Nanobody substitutions at the interface with chaperone NapD

The starting design was a 119-residue nanobody that sat with all three CDRs against the chaperone NapD from Burkholderiales. All structures and binding effects described here were computed rather than measured.

Target sequence: MSSSGALLQCTQKTIESNALNISSAIVYAKSDREPDLREQLLQVQGVEVHASTEDGKIIVTIEAENDRDAIDTYEAIGRLDGVLNVAMIFQQTESHPDQELVKCK

Starting design: EVQLVESGGGLVQPGRSLTLSCAASGFNFVLYAMGWYRQAPGKQRELVAAIRFRKPTQADSVKGRFTISRDNAKNSIYLQMNSLRPEDTALYYCARFFRTGRGTEVNVWGQGTQVTVSS

Modelled complex:
Amino acid sequence: MSSSGALLQCTQKTIESNALNISSAIVYAKSDREPDLREQLLQVQGVEVHASTEDGKIIVTIEAENDRDAIDTYEAIGRLDGVLNVAMIFQQTESHPDQELVKCK
Amino acid sequence: EVQLVESGGGLVQPGRSLTLSCAASGFNFVLYAMGWYRQAPGKQRELVAAIRFRKPTQADSVKGRFTISRDNAKNSIYLQMNSLRPEDTALYYCARFFRTGRGTEVNVWGQGTQVTVSS
Repeated sequence: MSSSGALLQCTQKTIESNALNISSAIVYAKSDREPDLREQLLQVQGVEVHASTEDGKIIVTIEAENDRDAIDTYEAIGRLDGVLNVAMIFQQTESHPDQELVKCK
Repeated sequence: EVQLVESGGGLVQPGRSLTLSCAASGFNFVLYAMGWYRQAPGKQRELVAAIRFRKPTQADSVKGRFTISRDNAKNSIYLQMNSLRPEDTALYYCARFFRTGRGTEVNVWGQGTQVTVSS
């Protein structure tokens, strides 16, 4: 049932090979909520969890098609139950849309 | 409670159009990729279209005729189905994708909406 290739390989390759916005952030979580939040973040589109600290900081990267999707993701993470704050560490945005329009078909 | 509710199905003549809607509730909609599946009688459920962020992808069998779209403000996805053919007859399901250690899977299904294309 569930392993039928729900997200097409083209979609996955397009996002990874054609990432238009790559950012990293610290998700500040209530320490008793960190394990659940870490698991939830692992399920989220475009988000990778790289590390967490004992005091409830979860280090993530957010890979999105454009700035708008990255911001939407960032704000939505901030609204998750148990998240105290989300602080952007780094953001890299492609500023040449003509070149960025070369995407997986 | 996490729910996906489809609507918009019905009986239509070949060549006509329909728009399916799926309203999502009970989860943070923006954070998940979403999709449409269909199942015809006697066949396996198959992916029709998916949308990751705002980027749509359609299965080859419906490319050029069906378009998936997403409205984050309404927690909804849509399937615009044009130039319908009898072989598009199926029960259409809304799906939420989630990542696992083994890849991407569907963990939430709607109950489905029937589309019947016949004269």

Numbering runs sequentially along each chain, without an antibody scheme. The nanobody surrounded target loop residue Q45 with backbone hydrogen bonds from its own V30, L31, A33 and F53. CDR1 also lay along the target helix bearing T73 and A76. In CDR2, R54 paired with target D69 and D72, while in CDR3, F98 rested on target Q43 and R99 reached target E48.

1. F53W replaced the CDR2 phenylalanine that lay against target Q45, G46, A64 and D69. The substitution was predicted to make the binder far inferior to the parent sequence, which was retained. No reliable pose emerged, perhaps because the larger indole could not fit there.

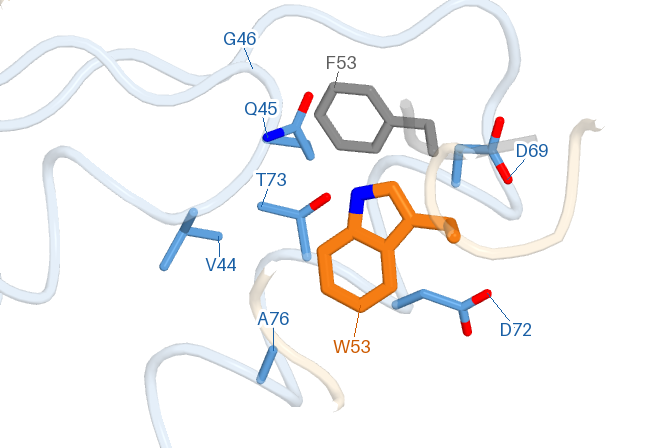
F53W near target Q45, G46 and D69, with the old side chain gray, the new one orange and target residues blue. These views use one predicted model apiece and draw its polar contacts as dashes; the description keeps to bonds found in a majority of the models.

2. R99K and T104Y both changed CDR3, where R99 bonded to the target backbone and E48, and T104 had no lasting contact. The computed outcome was a gain in binding, and this became the parent sequence. The pose shifted, with K99 keeping the salt bridge while adding a hydrogen bond to the target L42 backbone and packing against V44. Y104 reached target L8 and Q45. Either substitution could have supplied the gain.

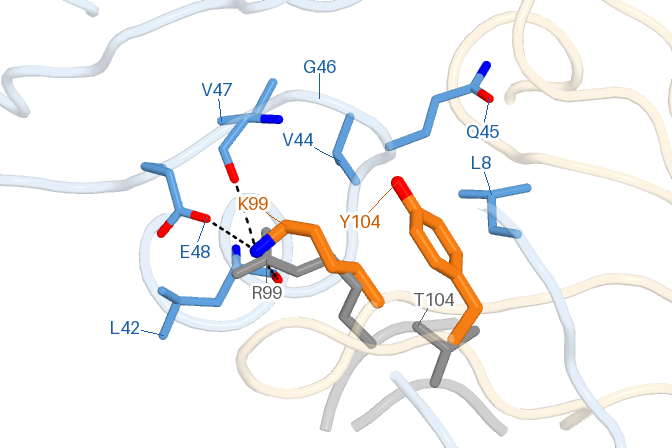
R99K and T104Y with target L8, L42, V44, Q45 and E48.

3. F53Y added a hydroxyl to the ring beside target G46 and A64, and Y104T removed the ring touching target L8 and Q45. Relative to the parent sequence, predicted binding deteriorated. Y53 hydrogen-bonded to target T73 and T104 to target Q45, but the binder moved and CDR1 lost its backbone bonds to Q45. The new polar contacts probably did not repay that loss.

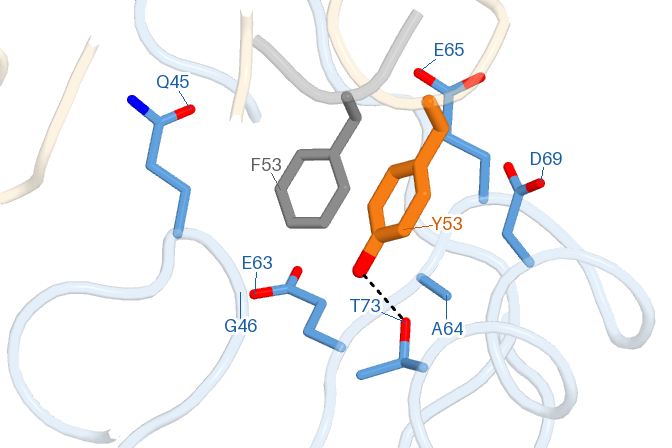
F53Y with target Q45, A64, D69 and T73.

4. K55R changed a CDR2 lysine resting on target E65, and Y104D replaced the tyrosine against target L8 and Q45. The pair was expected to leave the complex about as strong, and was not carried forward. R55 formed a salt bridge with target E65 while D104 found no stable partner, so gains and losses may have cancelled in the shifted pose.

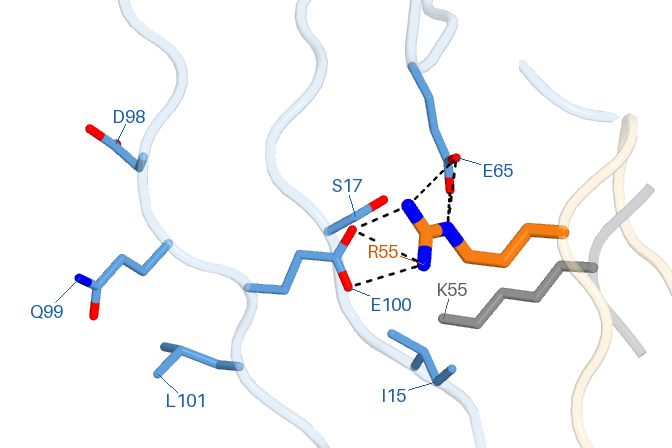
K55R with target I15, S17 and E65.

5. Y104A alone removed the ring from target L8 and Q45. When it was introduced into the parent sequence, modelled binding declined. Alanine only grazed target Q45, and the displaced binder lost contacts from R52 to target E65 and from F53 to target G46. The tyrosine seemed to help seat the binder.

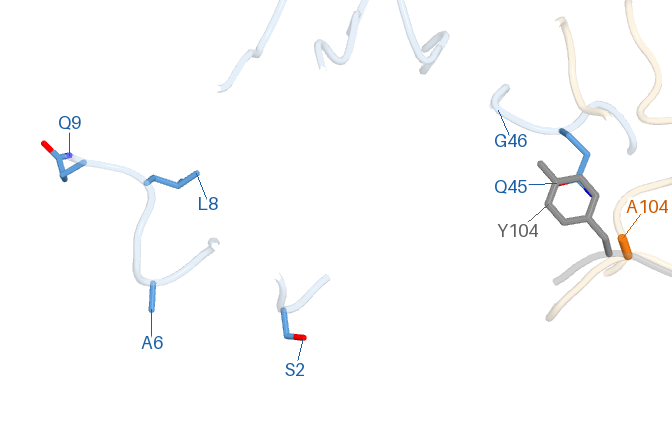
Y104A with target L8, Q45 and G46.

6. F97M changed a CDR3 residue with no persistent target contact. With it, the target was predicted to be held about equally tightly, and the parent sequence stood. Methionine stayed off the target too, which probably explains the indifference, although the pose moved and the backbone of binder Y32 gained a bond to target Q45.

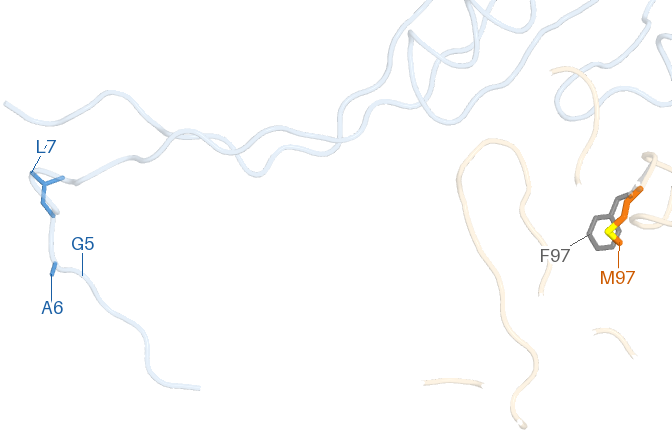
F97M with target G5, A6 and L7.

7. Y32I replaced a CDR1 tyrosine that brushed target Q40, Q43 and Q45, while Y104K replaced the one on target L8 and Q45. In predicted binding, this design was far inferior to the parent sequence. It had no dependable pose, so contacts could not show whether the branched isoleucine, the added charge or the missing rings were responsible.

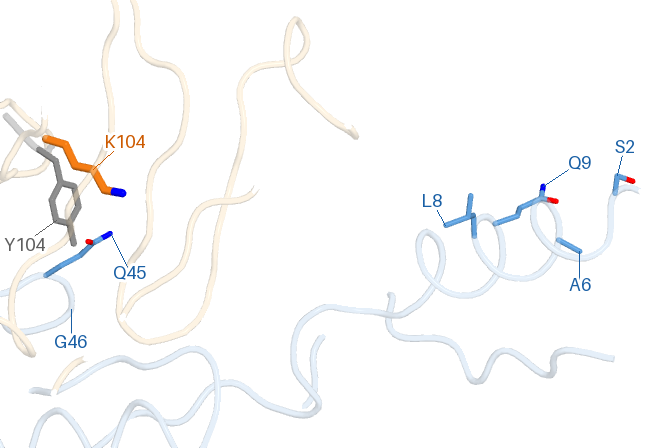
Y104K with target L8, Q9 and Q45.

8. R52H changed a CDR2 arginine that formed a salt bridge with target E65. The predicted outcome was a loss of binding. Histidine, shorter and mostly neutral, gave up the bridge and scarcely reached target Q45, although that alone did not establish a need for positive charge here.

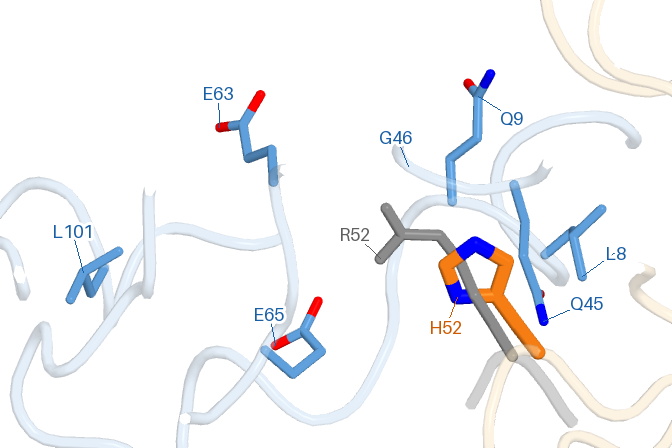
R52H with target Q45, E63 and E65.

9. N28E replaced the CDR1 asparagine that hydrogen-bonded to the target A76 backbone and touched L80. Relative to the parent sequence, computed binding improved greatly, and the substitution was carried forward. E28 lay against target A76 and R79 and formed a salt bridge with the latter. Its reach and negative charge apparently suited this basic end of the helix.

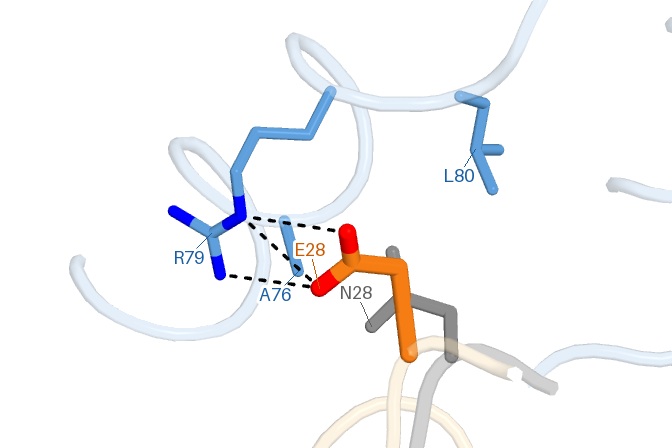
N28E with target A76, R79 and L80.

10. E28K reversed the charge facing target R79, and V30S replaced a CDR1 valine against target D72 and A76. Together they were expected to weaken the complex severely. K28 touched target R79 and L80 without a salt bridge, and S30 kept its backbone bond but lost the packing. Charge repulsion and reduced hydrophobic contact could both have contributed.

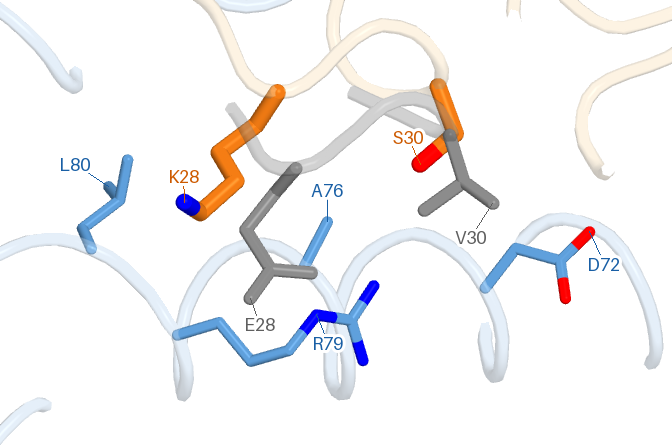
E28K and V30S with target D72, A76, R79 and L80.

11. V30N and F53T put polar side chains where valine had met target D72 and A76, and phenylalanine had covered target Q45, G46, A64, E65 and D69. When both entered the parent sequence, predicted binding fell sharply. The binder could not be placed reliably, plausibly because it had lost hydrophobic support in both CDR1 and CDR2.

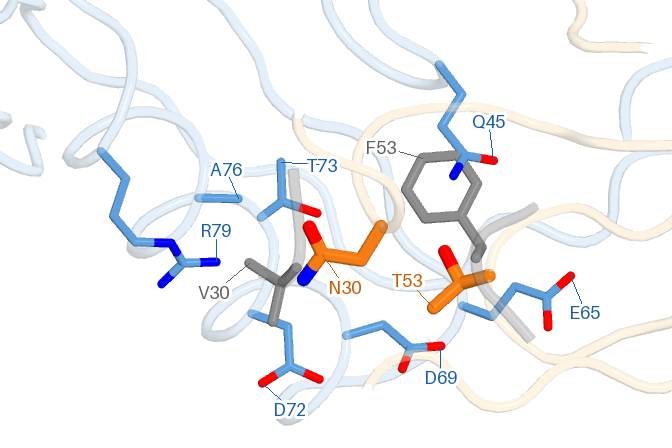
F53T and V30N with target Q45, D69, D72 and A76.

12. L31T shortened the CDR1 leucine nestled among target V44, T73, A76 and L80. With threonine, the target was predicted to be held far more weakly. The backbone bond to target Q45 survived a shift in pose, but of the packing only that on V44 remained. This patch appeared to need a longer nonpolar side chain.

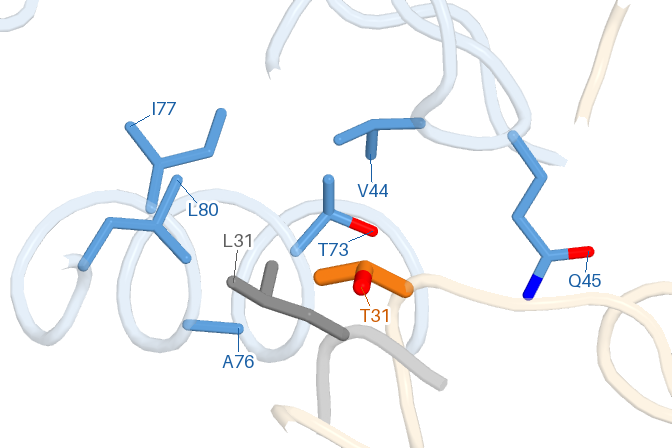
L31T with target V44, T73, A76 and L80.

13. R54Y replaced the arginine paired with target D69 and D72, and Y104L the tyrosine on target Q45. These made the modelled binder much inferior to the parent sequence. Y54 only skimmed target D69, L104 made no lasting contact, and other interactions fell away as the pose moved. Leaving the acidic pair without a countercharge was a likely cost, though this design did not isolate it.

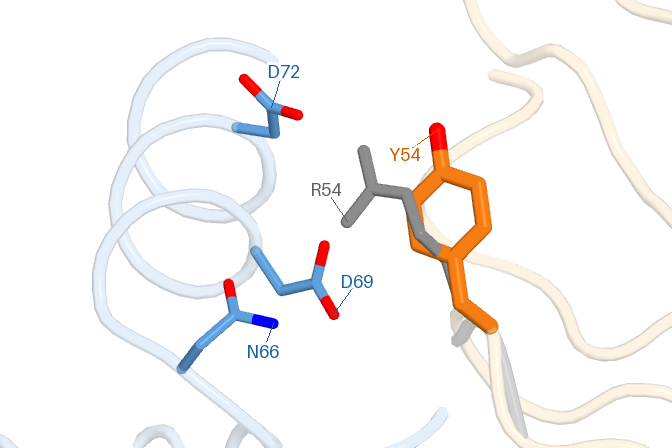
R54Y with target N66, D69 and D72.

14. R52Y exchanged the arginine paired with target E65 for an aromatic ring. The computed outcome was no real change in binding, and the parent sequence was kept. Y52 leaned on target Q45 in an adjusted pose, suggesting that packing could stand in for this salt bridge.

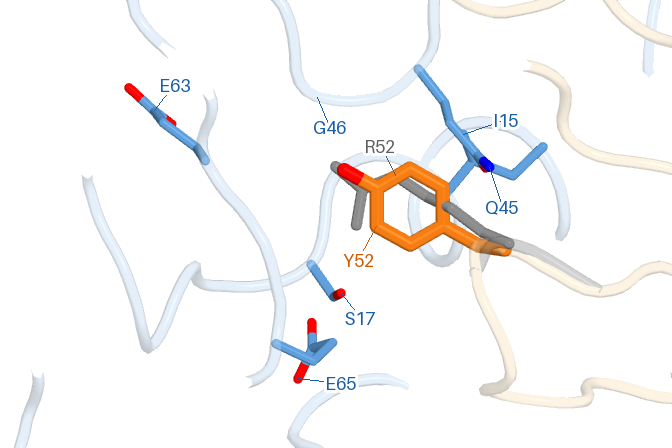
R52Y with target Q45, E63 and E65, the old binder laid onto the new pose.

15. R52Y, again removing the bridge to target E65, was combined with K99L, which replaced the lysine bonded to target E48 and the L42 and V47 backbones. Relative to the parent sequence, predicted binding deteriorated steeply, and no trustworthy pose was found. Since R52Y alone had been neutral, K99L was the likely cause, as a leucine side chain offers neither charge nor hydrogen bond donors.

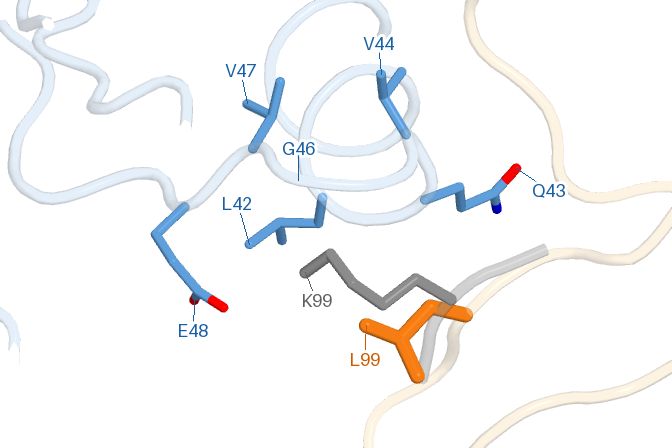
K99L with target L42, V47 and E48, the variant laid onto the earlier design's pose.

16. F53V removed the ring spanning target Q45, G46, A64, E65 and D69. It was expected to weaken the complex greatly. Valine touched only target D69, and the shift in pose broke other contacts, including the bond from binder A33 to target Q45. With the earlier designs, this suggested a site closely matched to a plain phenyl ring.

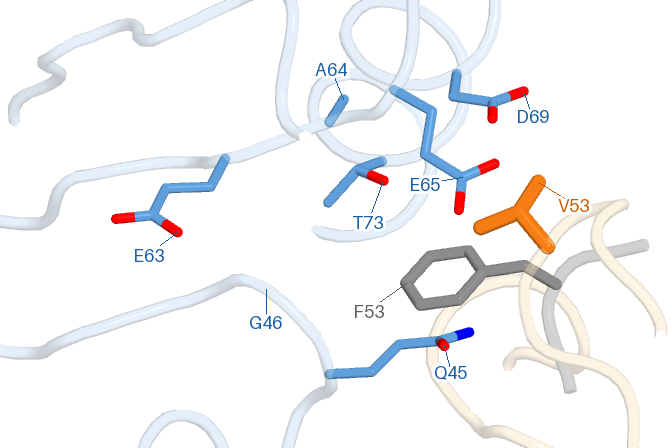
F53V with target Q45, G46, A64 and D69.

17. R52K shortened the residue paired with target E65, and F98I replaced the CDR3 ring on target Q43. When they were introduced, predicted binding improved, and this became the parent sequence. The pose shifted, I98 still rested on target Q43, and K52 merely brushed target Q45, with no salt bridge. These contacts did not explain the gain, and neither substitution was tested alone.

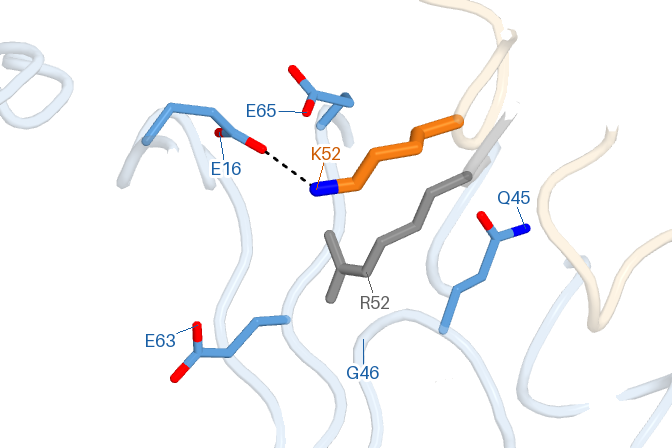
R52K with target Q45, E63 and E65.

18. L31H changed the leucine among target V44, T73, A76 and L80, and I98L the isoleucine on target Q43. With both adopted, the target was predicted to be held far more weakly, and no pose could be assigned with confidence. A polar imidazole in that largely nonpolar patch seemed the likelier problem, given L31T, but I98L could not be excluded.

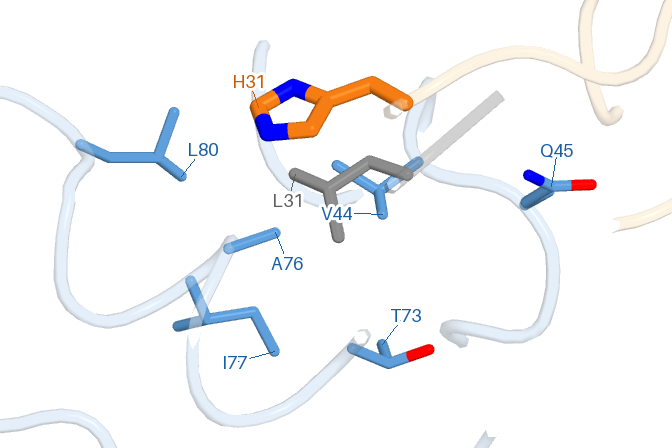
L31H with target V44, T73, A76 and L80.

The best of the series was design 17, carrying N28E, R52K, F98I, R99K and T104Y. It had a confidently modelled interface and was predicted to bind far better than the starting design.

Final sequence: EVQLVESGGGLVQPGRSLTLSCAASGFEFVLYAMGWYRQAPGKQRELVAAIKFRKPTQADSVKGRFTISRDNAKNSIYLQMNSLRPEDTALYYCARFIKTGRGYEVNVWGQGTQVTVSS

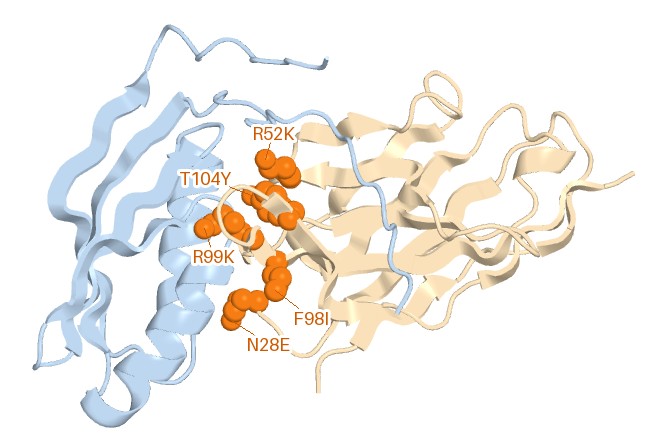
The whole final complex, with the target pale blue, the binder pale orange and side chains that differ from the start as orange spheres.

The predictions favored a binder that encloses target Q45 with backbone hydrogen bonds and supports them with closely fitting nonpolar side chains: leucine at 31, phenylalanine at 53 and probably valine at 30. Around this core they favored complementary charges, with glutamate at 28 facing target R79, arginine at 54 facing target D69 and D72, and lysine at 99 reaching target E48 and the nearby backbone. The evidence for binder positions 30, 54 and 99 came from paired substitutions. Tyrosine was preferred to alanine at 104, position 97 tolerated methionine, and position 52 did not require its salt bridge, faring best as lysine alongside isoleucine at 98. The changes to avoid were enlarging, shrinking or adding polarity to binder position 53, making 31 shorter or polar, placing histidine at 52, and removing or reversing the charges at 28, 54 and 99.